# Antibody Fv variants against an Acinetobacter Rho termination factor N-terminal domain-containing protein

Target, the Acinetobacter Rho termination factor N-terminal domain-containing protein (residues unprefixed): MKTTVVIALTSAVVIEGEIRKKGDEVEVSHALAQDLLRRGRGTLVEGDAEDQEIDLATLTKAQLIDFALQEYELELDASLTKDKLIEAIQAAAEAE

Starting Fv (heavy chain H:, light chain L:, each numbered sequentially): VH: QVQLVQSGAEVKKPGSSVKVSCKASGYIFNLFPISWVRQAPGQGLEYLGYINLNNDRINYNDKFKGRVTITADKSTSTAYMELSSLRSEDTAVYYCARSGTLKGKIAVAVWGQGTMVTVSS VL: DVVMTQSPLSLPVTLGQPASISCRSSQSLDLEDGPTYLYWFQQRPGQSPRRLIYKVSNLDSGVPDRFSGSGSGTDFTLKISRVEAEDVGVYYCMQKLYRPRTFGQGTKLEIK

In silico complex, binder last:
């Protein structure tokens, strides 16, 4: 099937009589894709894969300060805690 | 400032391979996916694939039947696209592009300047 | 592959007048409780493509509000309320629901 929706599974699911595991990418019909998404059993590989939220918590403080400046022209104080840096970046992102 | 700078134009013979580089600067390379798109002269856009540097997932357009290989060197902030078994119909401008999302808002897309690949005998 | 068909392929427009570009997909792009993954790109002469609109109707950052997008299912439209000289270029729709992503063939907007 050349016109399929691709879902990355977030939990084990039975598809066409076979158990598919968390992390598997499955090529499914539009209808089955809707069912899996409705049930919270996966994420779109094409639609949302590149649009996944960047996890700011994985960055160091130095990286957060660079990120704020580069992406939002926001100059942040290095004395702020990591949590405060993240809050400031998130606030700037919302204002955009 | 966020930039994607691509390698220079190439002229290739049918049957050979080409590897186009895309050097990123001005942002944290590992946070954003890099996509590859091409445009034949006088034609529209065609998607090749992407690499998600955040989770190392790679996706290809099956049309190219394994002829496309997308890689990246995180230490140099450079993504690569290699197209093998070149044919005259592979003559195109090849683009890399960055996108992503923060808090559900799509980050500004940034495109490289394009790399002309000409395949002729 | 999902085929994206644009109309018209060539669109001469008088400065200051509206323009409308149609995009039709061979398969529905709708999800019941999710976004519709239909995108619009602009490519000015000699430049790289630029994303204008994401998910049908959302303007990308820095895109003038004279641009708008609409549609659902298989039928989508890009409108420019008042065409300016800087709008000259080729416009592409793209779907991002089905693998692989596919673009329309393009609509060349020109000033008469």
């Amino acid at each position: 099937m050349k016109t399929t929706v691709v879902i990355a599974l977030t939990s084990a699911v039975v598809i066409e009589g076979e158990i598919r595991k968390k992390g598997d990418e499955v090529e499914v019909s539009h209808a089955l894709a809707q069912d899996l998404l409705r049930r919270g059993r996966g994420t779109l590989v094409e639609g949302d894969a590149e649009d996944q939220e960047i996890d700011l918590a994985t960055l160091t403080k130095a990286q957060l300060i660079d990120f704020a400046l580069q992406e939002y022209e926001l100059e942040l104080d290095a004395s702020l805690t990591k949590d405060k840096l993240i809050e400031a970046i998130q606030a700037a992102a919302e204002a955009e | 400032q966020v930039q994607l700078v691509q390698s220079g134009a190439e002229v290739k013979k049918p049957g050979s391979s080409v590897k186009v580089s895309c050097k990123a600067s001005g942002y944290i390379f590992n946070l954003f996916p890099i996509s590859w798109v091409r445009q034949a002269p006088g034609q529209g856009l065609e998607y090749l694939g992407y690499i998600n540097l955040n989770n190392d997932r790679i996706n290809y357009n099956d049309k190219f039947k394994g002829r496309v290989t997308i890689t990246a060197d995180k230490s140099t902030s450079t993504a690569y696209m290699e197209l093998s078994s070149l044919r005259s119909e592979d003559t195109a401008v090849y683009y890399c592009a960055r996108s992503g999302t923060l808090k559900g808002k799509i980050a500004v897309a940034v495109w490289g300047q394009g790399t002309m690949v000409t395949v002729s005998s | 592959d999902v085929v994206m068909t644009q109309s018209p392929l060539s669109l001469p427009v008088t400065l200051g007048q509206p323009a409308s570009i149609s995009c039709r997909s061979s398969q529905s792009l709708d999800l019941e409780d999710g976004p519709t993954y239909l995108y619009w790109f602009q490519q000015r002469p000699g430049q790289s493509p630029r994303r204008l609109i994401y998910k049908v109707s959302n303007l990308d950052s820095g895109v003038p509000d004279r641009f708008s997008g609409s549609g659902s299912g298989t039928d989508f439209t890009l409108k420019i309320s008042r065409v300016e000289a800087e709008d000259v270029g080729v416009y592409y729709c793209m779907q991002k629901l089905y693998r692989p992503r596919t673009f329309g063939q393009g609509t060349k907007l020109e000033i008469k």

All structures and binding effects described here are computed, not measured.

## Round 1: H:p.Arg98Tyr + L:p.Arg101Tyr

With these replacements, predicted affinity holds, and the starting design remains the current lead. H:Arg98 forms a salt bridge with target Glu71, and L:Arg101 with Glu46 and Glu50. The neutral tyrosines lose these bridges. The pose shifts, however, and new backbone hydrogen bonds to Gln70 and Ile54 may compensate.

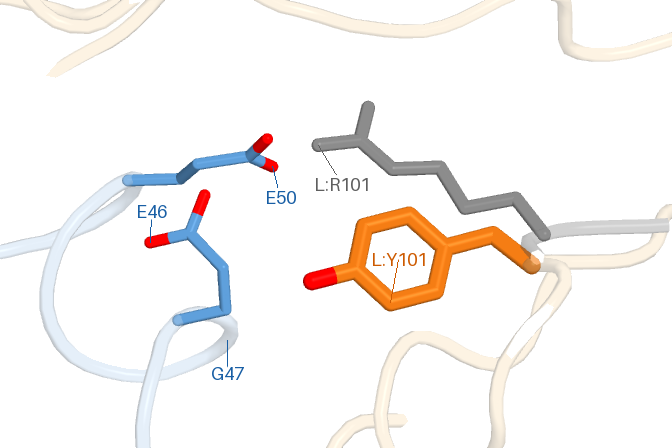
L:p.Arg101Tyr, with the old side chain gray, the new one orange, and target Glu46, Gly47 and Glu50 blue. Here and below, any dashes link polar atoms that lie close in one sampled model; the text follows the consensus of the predictions, so the two can differ.

## Round 2: H:p.Thr101Glu + L:p.Glu32Asp

This variant is predicted to bind about as well as the current lead and is set aside. H:Glu101 trades a backbone hydrogen bond with Ile54 for one with Glu50 and brings like charge near Asp51. The shorter L:Asp32 keeps Gln34 but loses the Arg38 salt bridge. The contacts do not explain this tolerance.

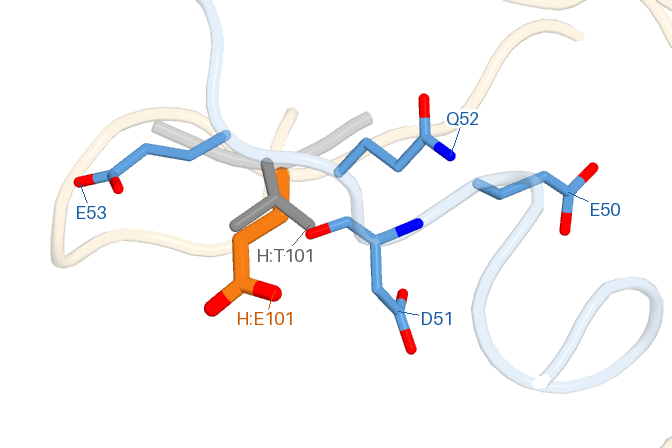
H:p.Thr101Glu beside target Glu50, Asp51, Gln52 and Glu53.

## Round 3: H:p.Asn54Gln + H:p.Leu102Ile

This pair rates as a gain in predicted binding and becomes the current lead. Like leucine, H:Ile102 lies against Phe67, Tyr72 and Ala93, but it exchanges Leu56 for Ile54 and Gln90. H:Gln54 grazes the target where asparagine makes no lasting contact. Beta branching may suit the hydrophobic patch, although neither replacement is tested alone.

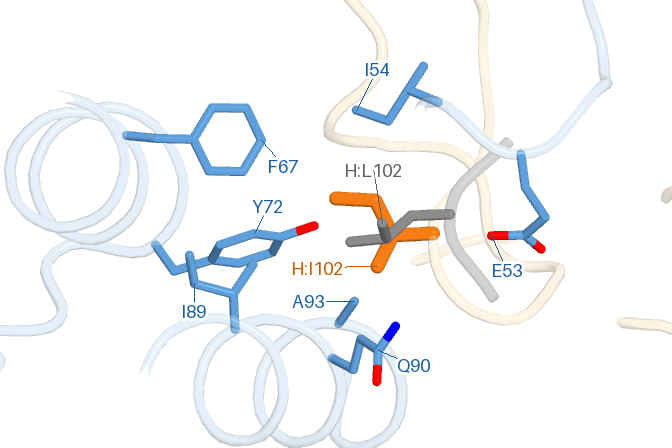
H:p.Leu102Ile among target Ile54, Phe67, Tyr72, Gln90 and Ala93.

## Round 4: L:p.Tyr39Arg + L:p.Lys96Thr

Against the current lead, modelled binding is equivalent, so the pair is dropped. L:Thr96 keeps the backbone bond to Gly47 but loses lysine's bridges to Glu50 and Asp51. L:Arg39, replacing a marginal contact, pairs with both and with Asp48, suggesting that either position can supply the positive charge.

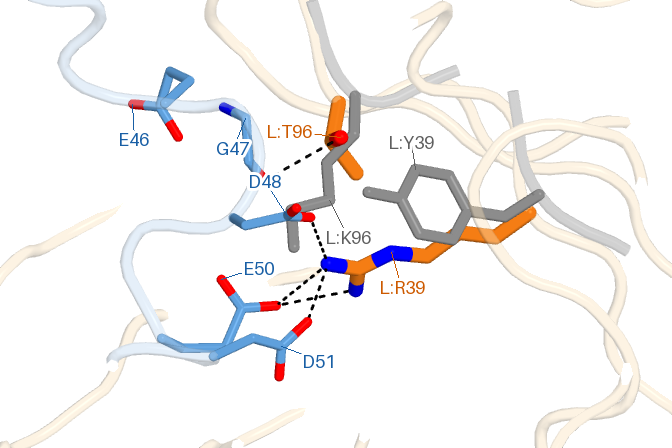
L:p.Tyr39Arg + L:p.Lys96Thr near target Gly47, Asp48, Glu50 and Asp51.

## Round 5: H:p.Leu31Phe + H:p.Lys103Arg

As a result of these replacements, predicted affinity decreases, and the current lead stands. H:Phe31 meets Ile54, Leu59 and Phe67 as leucine does. H:Arg103 gains a Glu94 salt bridge but loses a backbone bond to Glu53. Neighboring contacts with Glu50 and Gln52 rearrange, perhaps to accommodate the added bulk.

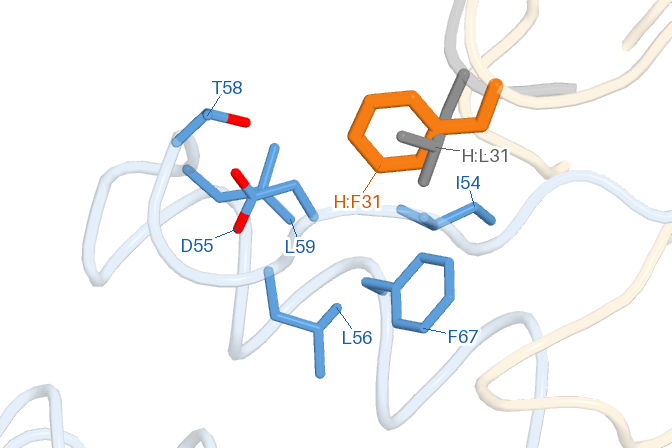
H:p.Leu31Phe beside target Ile54, Leu59 and Phe67.

## Round 6: H:p.Arg98Leu + H:p.Ser99Lys

This variant matches the current lead in computed binding and is not retained. H:Leu98 gives up the Glu71 bridge, and H:Lys99 rests against Glu50 instead of bonding to its backbone. New contacts from H:Tyr27 to Asp66, Phe67 and Glu71 may offset the losses.

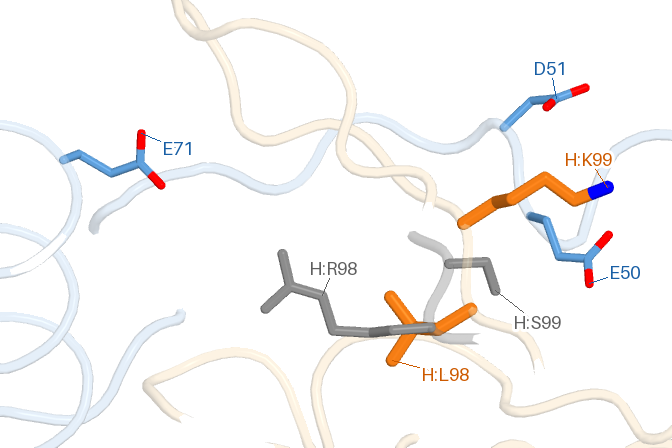
H:p.Arg98Leu + H:p.Ser99Lys near target Glu50, Asp51 and Glu71.

## Round 7: H:p.Pro33Ala + H:p.Ile106Pro

This pair counts as a large gain in predicted binding and is carried forward. H:Ala33 touches Glu50 as proline does, and neither residue at H:106 steadily contacts the target, so direct contacts explain little. Removing one proline and adding another may reshape the loops: H:Phe32 now reaches Glu71, while H:Asn52 and H:Gln54 bond to the backbones of Ala49 and Glu53, respectively.

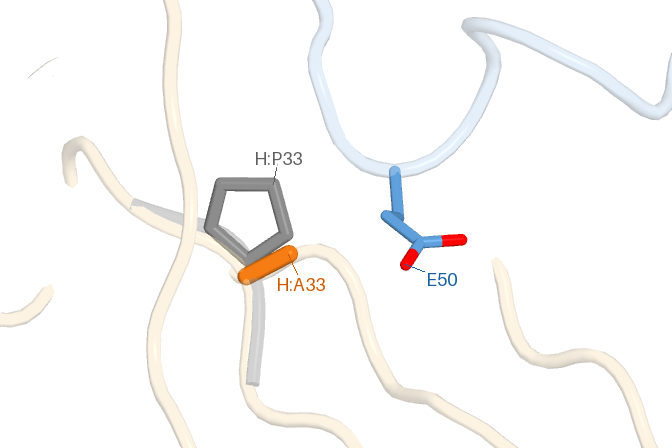
H:p.Pro33Ala beside target Glu50.

## Round 8: H:p.Ser99Lys + H:p.Lys105His

Relative to the current lead, predicted binding is worse, and both replacements are discarded. H:Lys99 exchanges serine's hydrogen bond to Asp51 for contact with Glu50. H:His105 leans on Ala93 and Glu94 instead of bonding to the Glu96 backbone. The new packing apparently fails to repay the lost polar interactions.

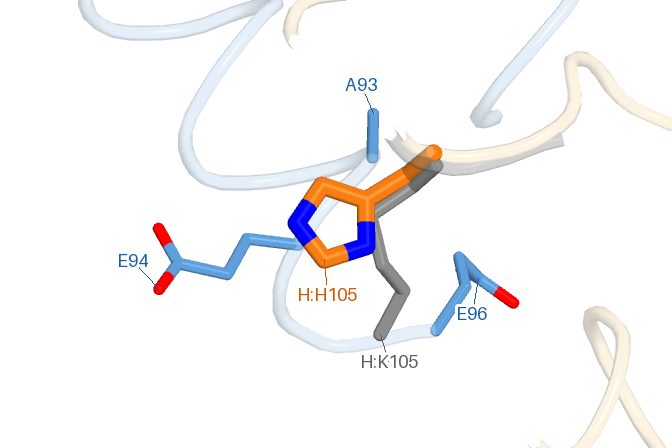
H:p.Lys105His near target Ala93, Glu94 and Glu96.

## Round 9: H:p.Tyr27His + L:p.Arg101Lys

After these replacements, expected affinity holds, leaving the current lead in place. H:His27 firms up a glancing contact with Gln70. L:Lys101 preserves the bridges to Glu46 and Glu50, suggesting that either basic side chain suits these carboxylates.

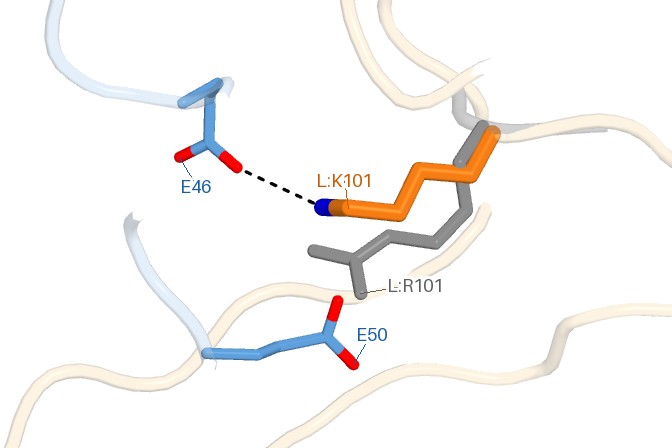
L:p.Arg101Lys beside target Glu46 and Glu50.

## Round 10: H:p.Arg57Lys + H:p.Gly104Lys

This variant is comparable to the current lead in predicted binding and is not adopted. H:Lys57 loses arginine's bridge to Glu25, which may therefore contribute little. H:Lys104 keeps glycine's hydrogen bond to Glu53, a backbone interaction that needs no particular side chain.

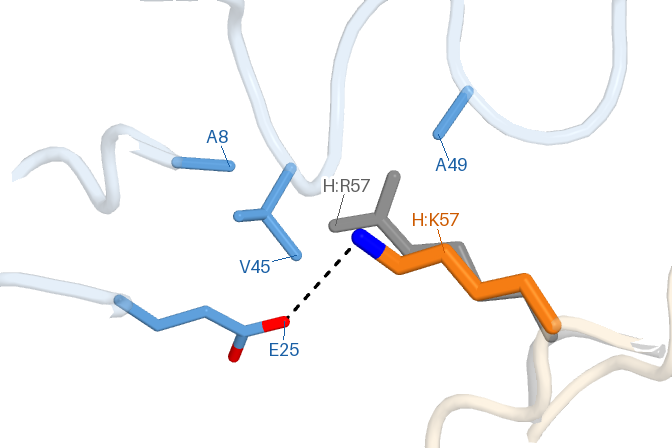
H:p.Arg57Lys near target Ala8, Glu25, Val45 and Ala49.

## Round 11: H:p.Leu31Ile + L:p.Tyr98Phe

This pair rates as neutral for modelled binding, and the current lead stays. H:Ile31 retains Ile54, Leu59 and Phe67. L:Phe98 loses Thr4 but still covers Thr3, Val5 and His30, so the ring probably matters more than the hydroxyl.

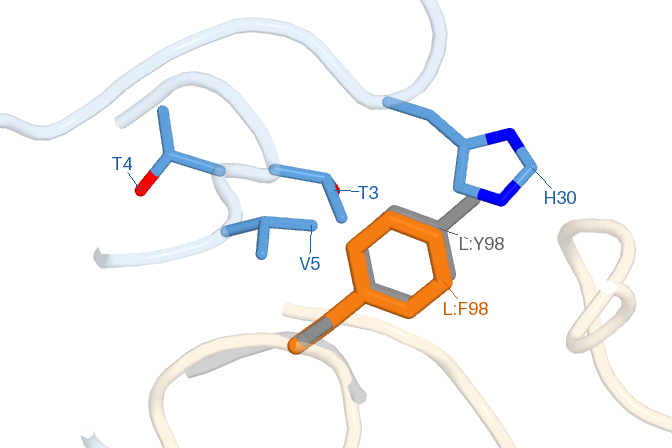
L:p.Tyr98Phe beside target Thr3, Thr4, Val5 and His30.

## Round 12: H:p.Asn59Glu + L:p.Lys96Gln

Compared with the current lead, computed binding is equivalent, and neither replacement is kept. H:Glu59 turns a faint Glu46 contact into like-charge proximity with Glu25 and Glu46. L:Gln96 keeps the Gly47 hydrogen bonds but loses the Asp51 bridge. Gains elsewhere, including a bond from H:Asn52 to Gln52, may balance these costs.

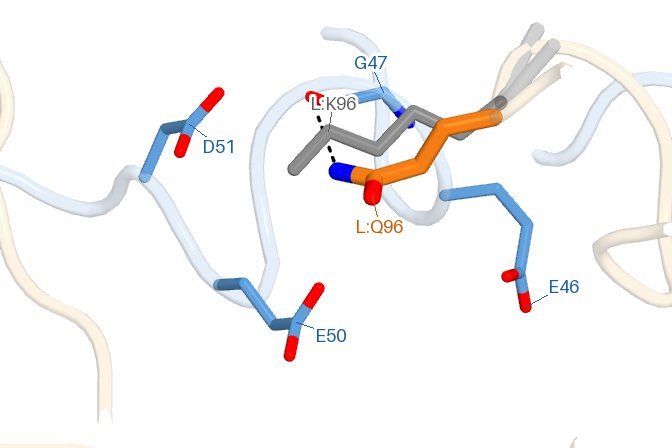
L:p.Lys96Gln near target Glu46, Gly47, Glu50 and Asp51.

## Round 13: H:p.Gly100His + L:p.Leu31Asn

With these replacements, predicted affinity falls, so the current lead is unchanged. H:His100 adds Ile54 packing and a Tyr72 hydrogen bond where glycine hardly engages. However, polar L:Asn31 loses leucine's packing against Gln34, and H:Gln54 loses its bonds to the Glu53 and Asp55 backbones. These losses may outweigh the additions.

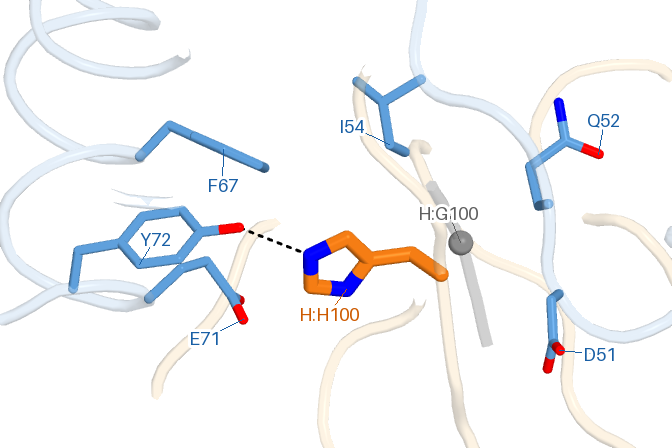
H:p.Gly100His among target Asp51, Ile54, Phe67 and Tyr72.

## Round 14: H:p.Ile58Thr + H:p.Lys103Arg

This variant is expected to bind much like the current lead and is set aside. H:58 has no stable target contact in either form. H:Arg103 retains lysine's interactions with Glu53, Gln90 and Glu94 and adds a Gln90 hydrogen bond. Its tolerance here points tentatively to H:Phe31 as the liability in round 5, although the backgrounds differ.

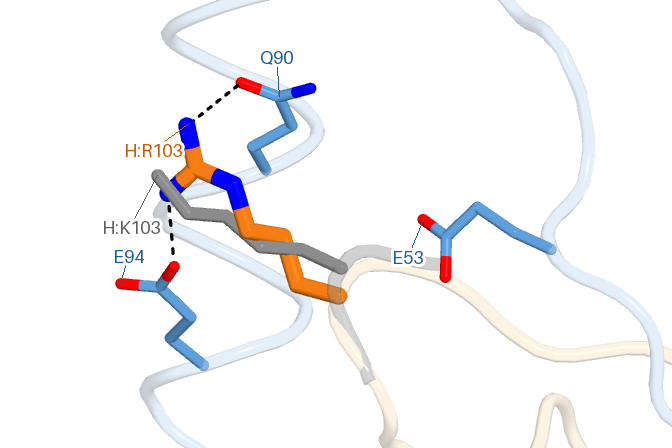
H:p.Lys103Arg beside target Glu53, Gln90 and Glu94.

## Round 15: H:p.Ile102Val + L:p.Pro100Asp

This pair ranks as a large gain in predicted binding and becomes the current lead. The smaller H:Val102 keeps Ile54, Phe67, Tyr72 and Ala93. L:Asp100 merely brushes Met1, where proline has no lasting contact. Elsewhere, H:Tyr47 gains a hydrogen bond to Glu50, and H:Tyr50 to Glu46. The interface may settle more favorably, but neither replacement can be credited alone.

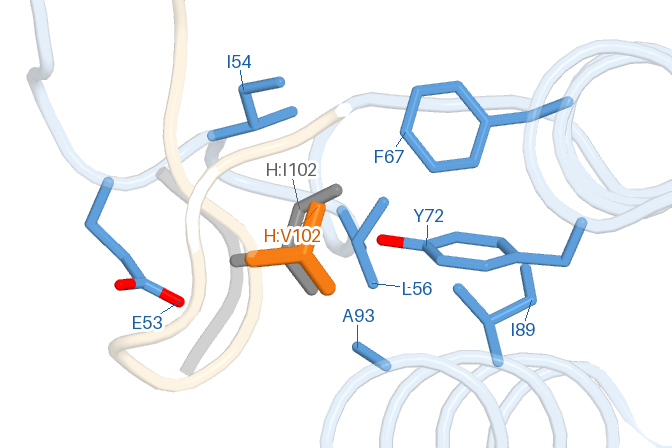
H:p.Ile102Val among target Ile54, Phe67, Tyr72 and Ala93.

## Round 16: H:p.Leu31Trp + L:p.Lys96Tyr

Against the current lead, modelled binding is far worse, and the pair is rejected. H:Trp31 keeps Leu59 but loses Ile54 and Phe67, suggesting that the indole is too large for this patch. L:Tyr96 swaps the Asp51 bridge for contact with Gly47. Since smaller neutral residues are tolerated at L:96 in earlier rounds, charge loss alone is an unlikely explanation.

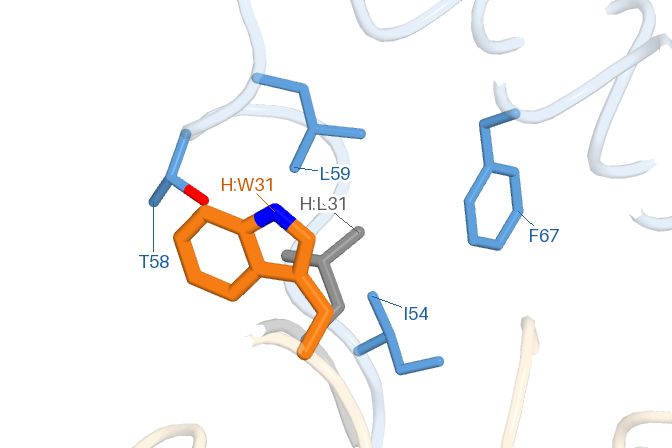
H:p.Leu31Trp near target Ile54, Thr58, Leu59 and Phe67.

## Round 17: H:p.Thr101His + L:p.Tyr98Val

As a result of these replacements, predicted affinity decreases, and the current lead is retained. H:His101 preserves threonine's hydrogen bonds while its packing moves from Glu53 to Asp51. L:Val98 keeps only Thr4, losing Thr3, Val5 and His30. Given the tolerance for phenylalanine there, the missing ring is the likelier cause.

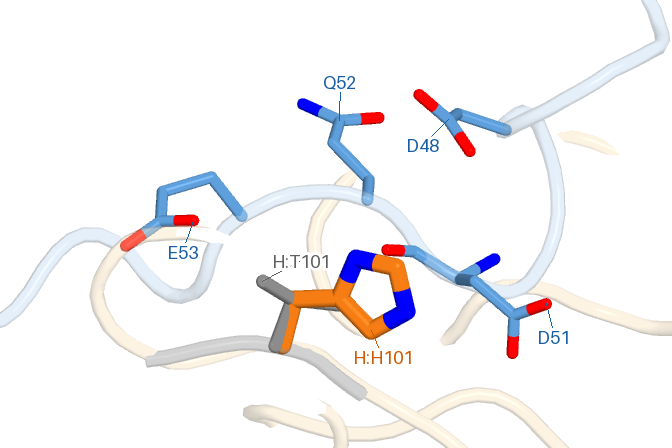
H:p.Thr101His beside target Asp48, Asp51, Gln52 and Glu53.

## H:p.Pro33Ala + H:p.Asn54Gln + H:p.Leu102Val + H:p.Ile106Pro + L:p.Pro100Asp

The best design combines rounds 3, 7 and 15. It is predicted to bind far better than the start, with a confidently modelled interface.

Final sequence: VH: QVQLVQSGAEVKKPGSSVKVSCKASGYIFNLFAISWVRQAPGQGLEYLGYINLQNDRINYNDKFKGRVTITADKSTSTAYMELSSLRSEDTAVYYCARSGTVKGKPAVAVWGQGTMVTVSS VL: DVVMTQSPLSLPVTLGQPASISCRSSQSLDLEDGPTYLYWFQQRPGQSPRRLIYKVSNLDSGVPDRFSGSGSGTDFTLKISRVEAEDVGVYYCMQKLYRDRTFGQGTKLEIK

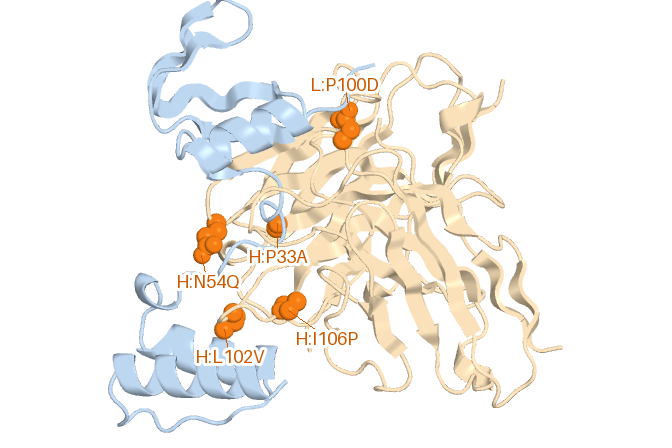
The final complex, with the target pale blue, the binder pale orange and side chains that differ from the start as orange spheres.

## What the predictions favor

At the hydrophobic patch around target Ile54 and Phe67, the predictions favor modest aliphatic side chains: leucine or isoleucine at H:31 and valine at H:102, alongside H:Ile28 and H:Phe32. On the light chain, they favor an aromatic L:98 against Thr3, Val5 and His30, and leucine at L:31 against Gln34 and Leu37.

The acidic loop from Glu46 to Glu53 suits positive charges, such as L:Lys96 and L:Arg101, and hydrogen-bond donors, including H:Tyr47, H:Tyr50, H:Gln54, H:Ser99 and H:Thr101. Individual salt bridges often appear replaceable. Loop shape may matter as much, since both large predicted gains involve prolines, leaving H:Ala33, H:Pro106 and L:Asp100.

The predictions argue against aromatic bulk at H:31, losing the ring at L:98, and the combinations H:His100 with L:Asn31, H:Lys99 with H:His105, and H:Trp31 with L:Tyr96. Because every round changes two residues, each single-position preference remains an inference.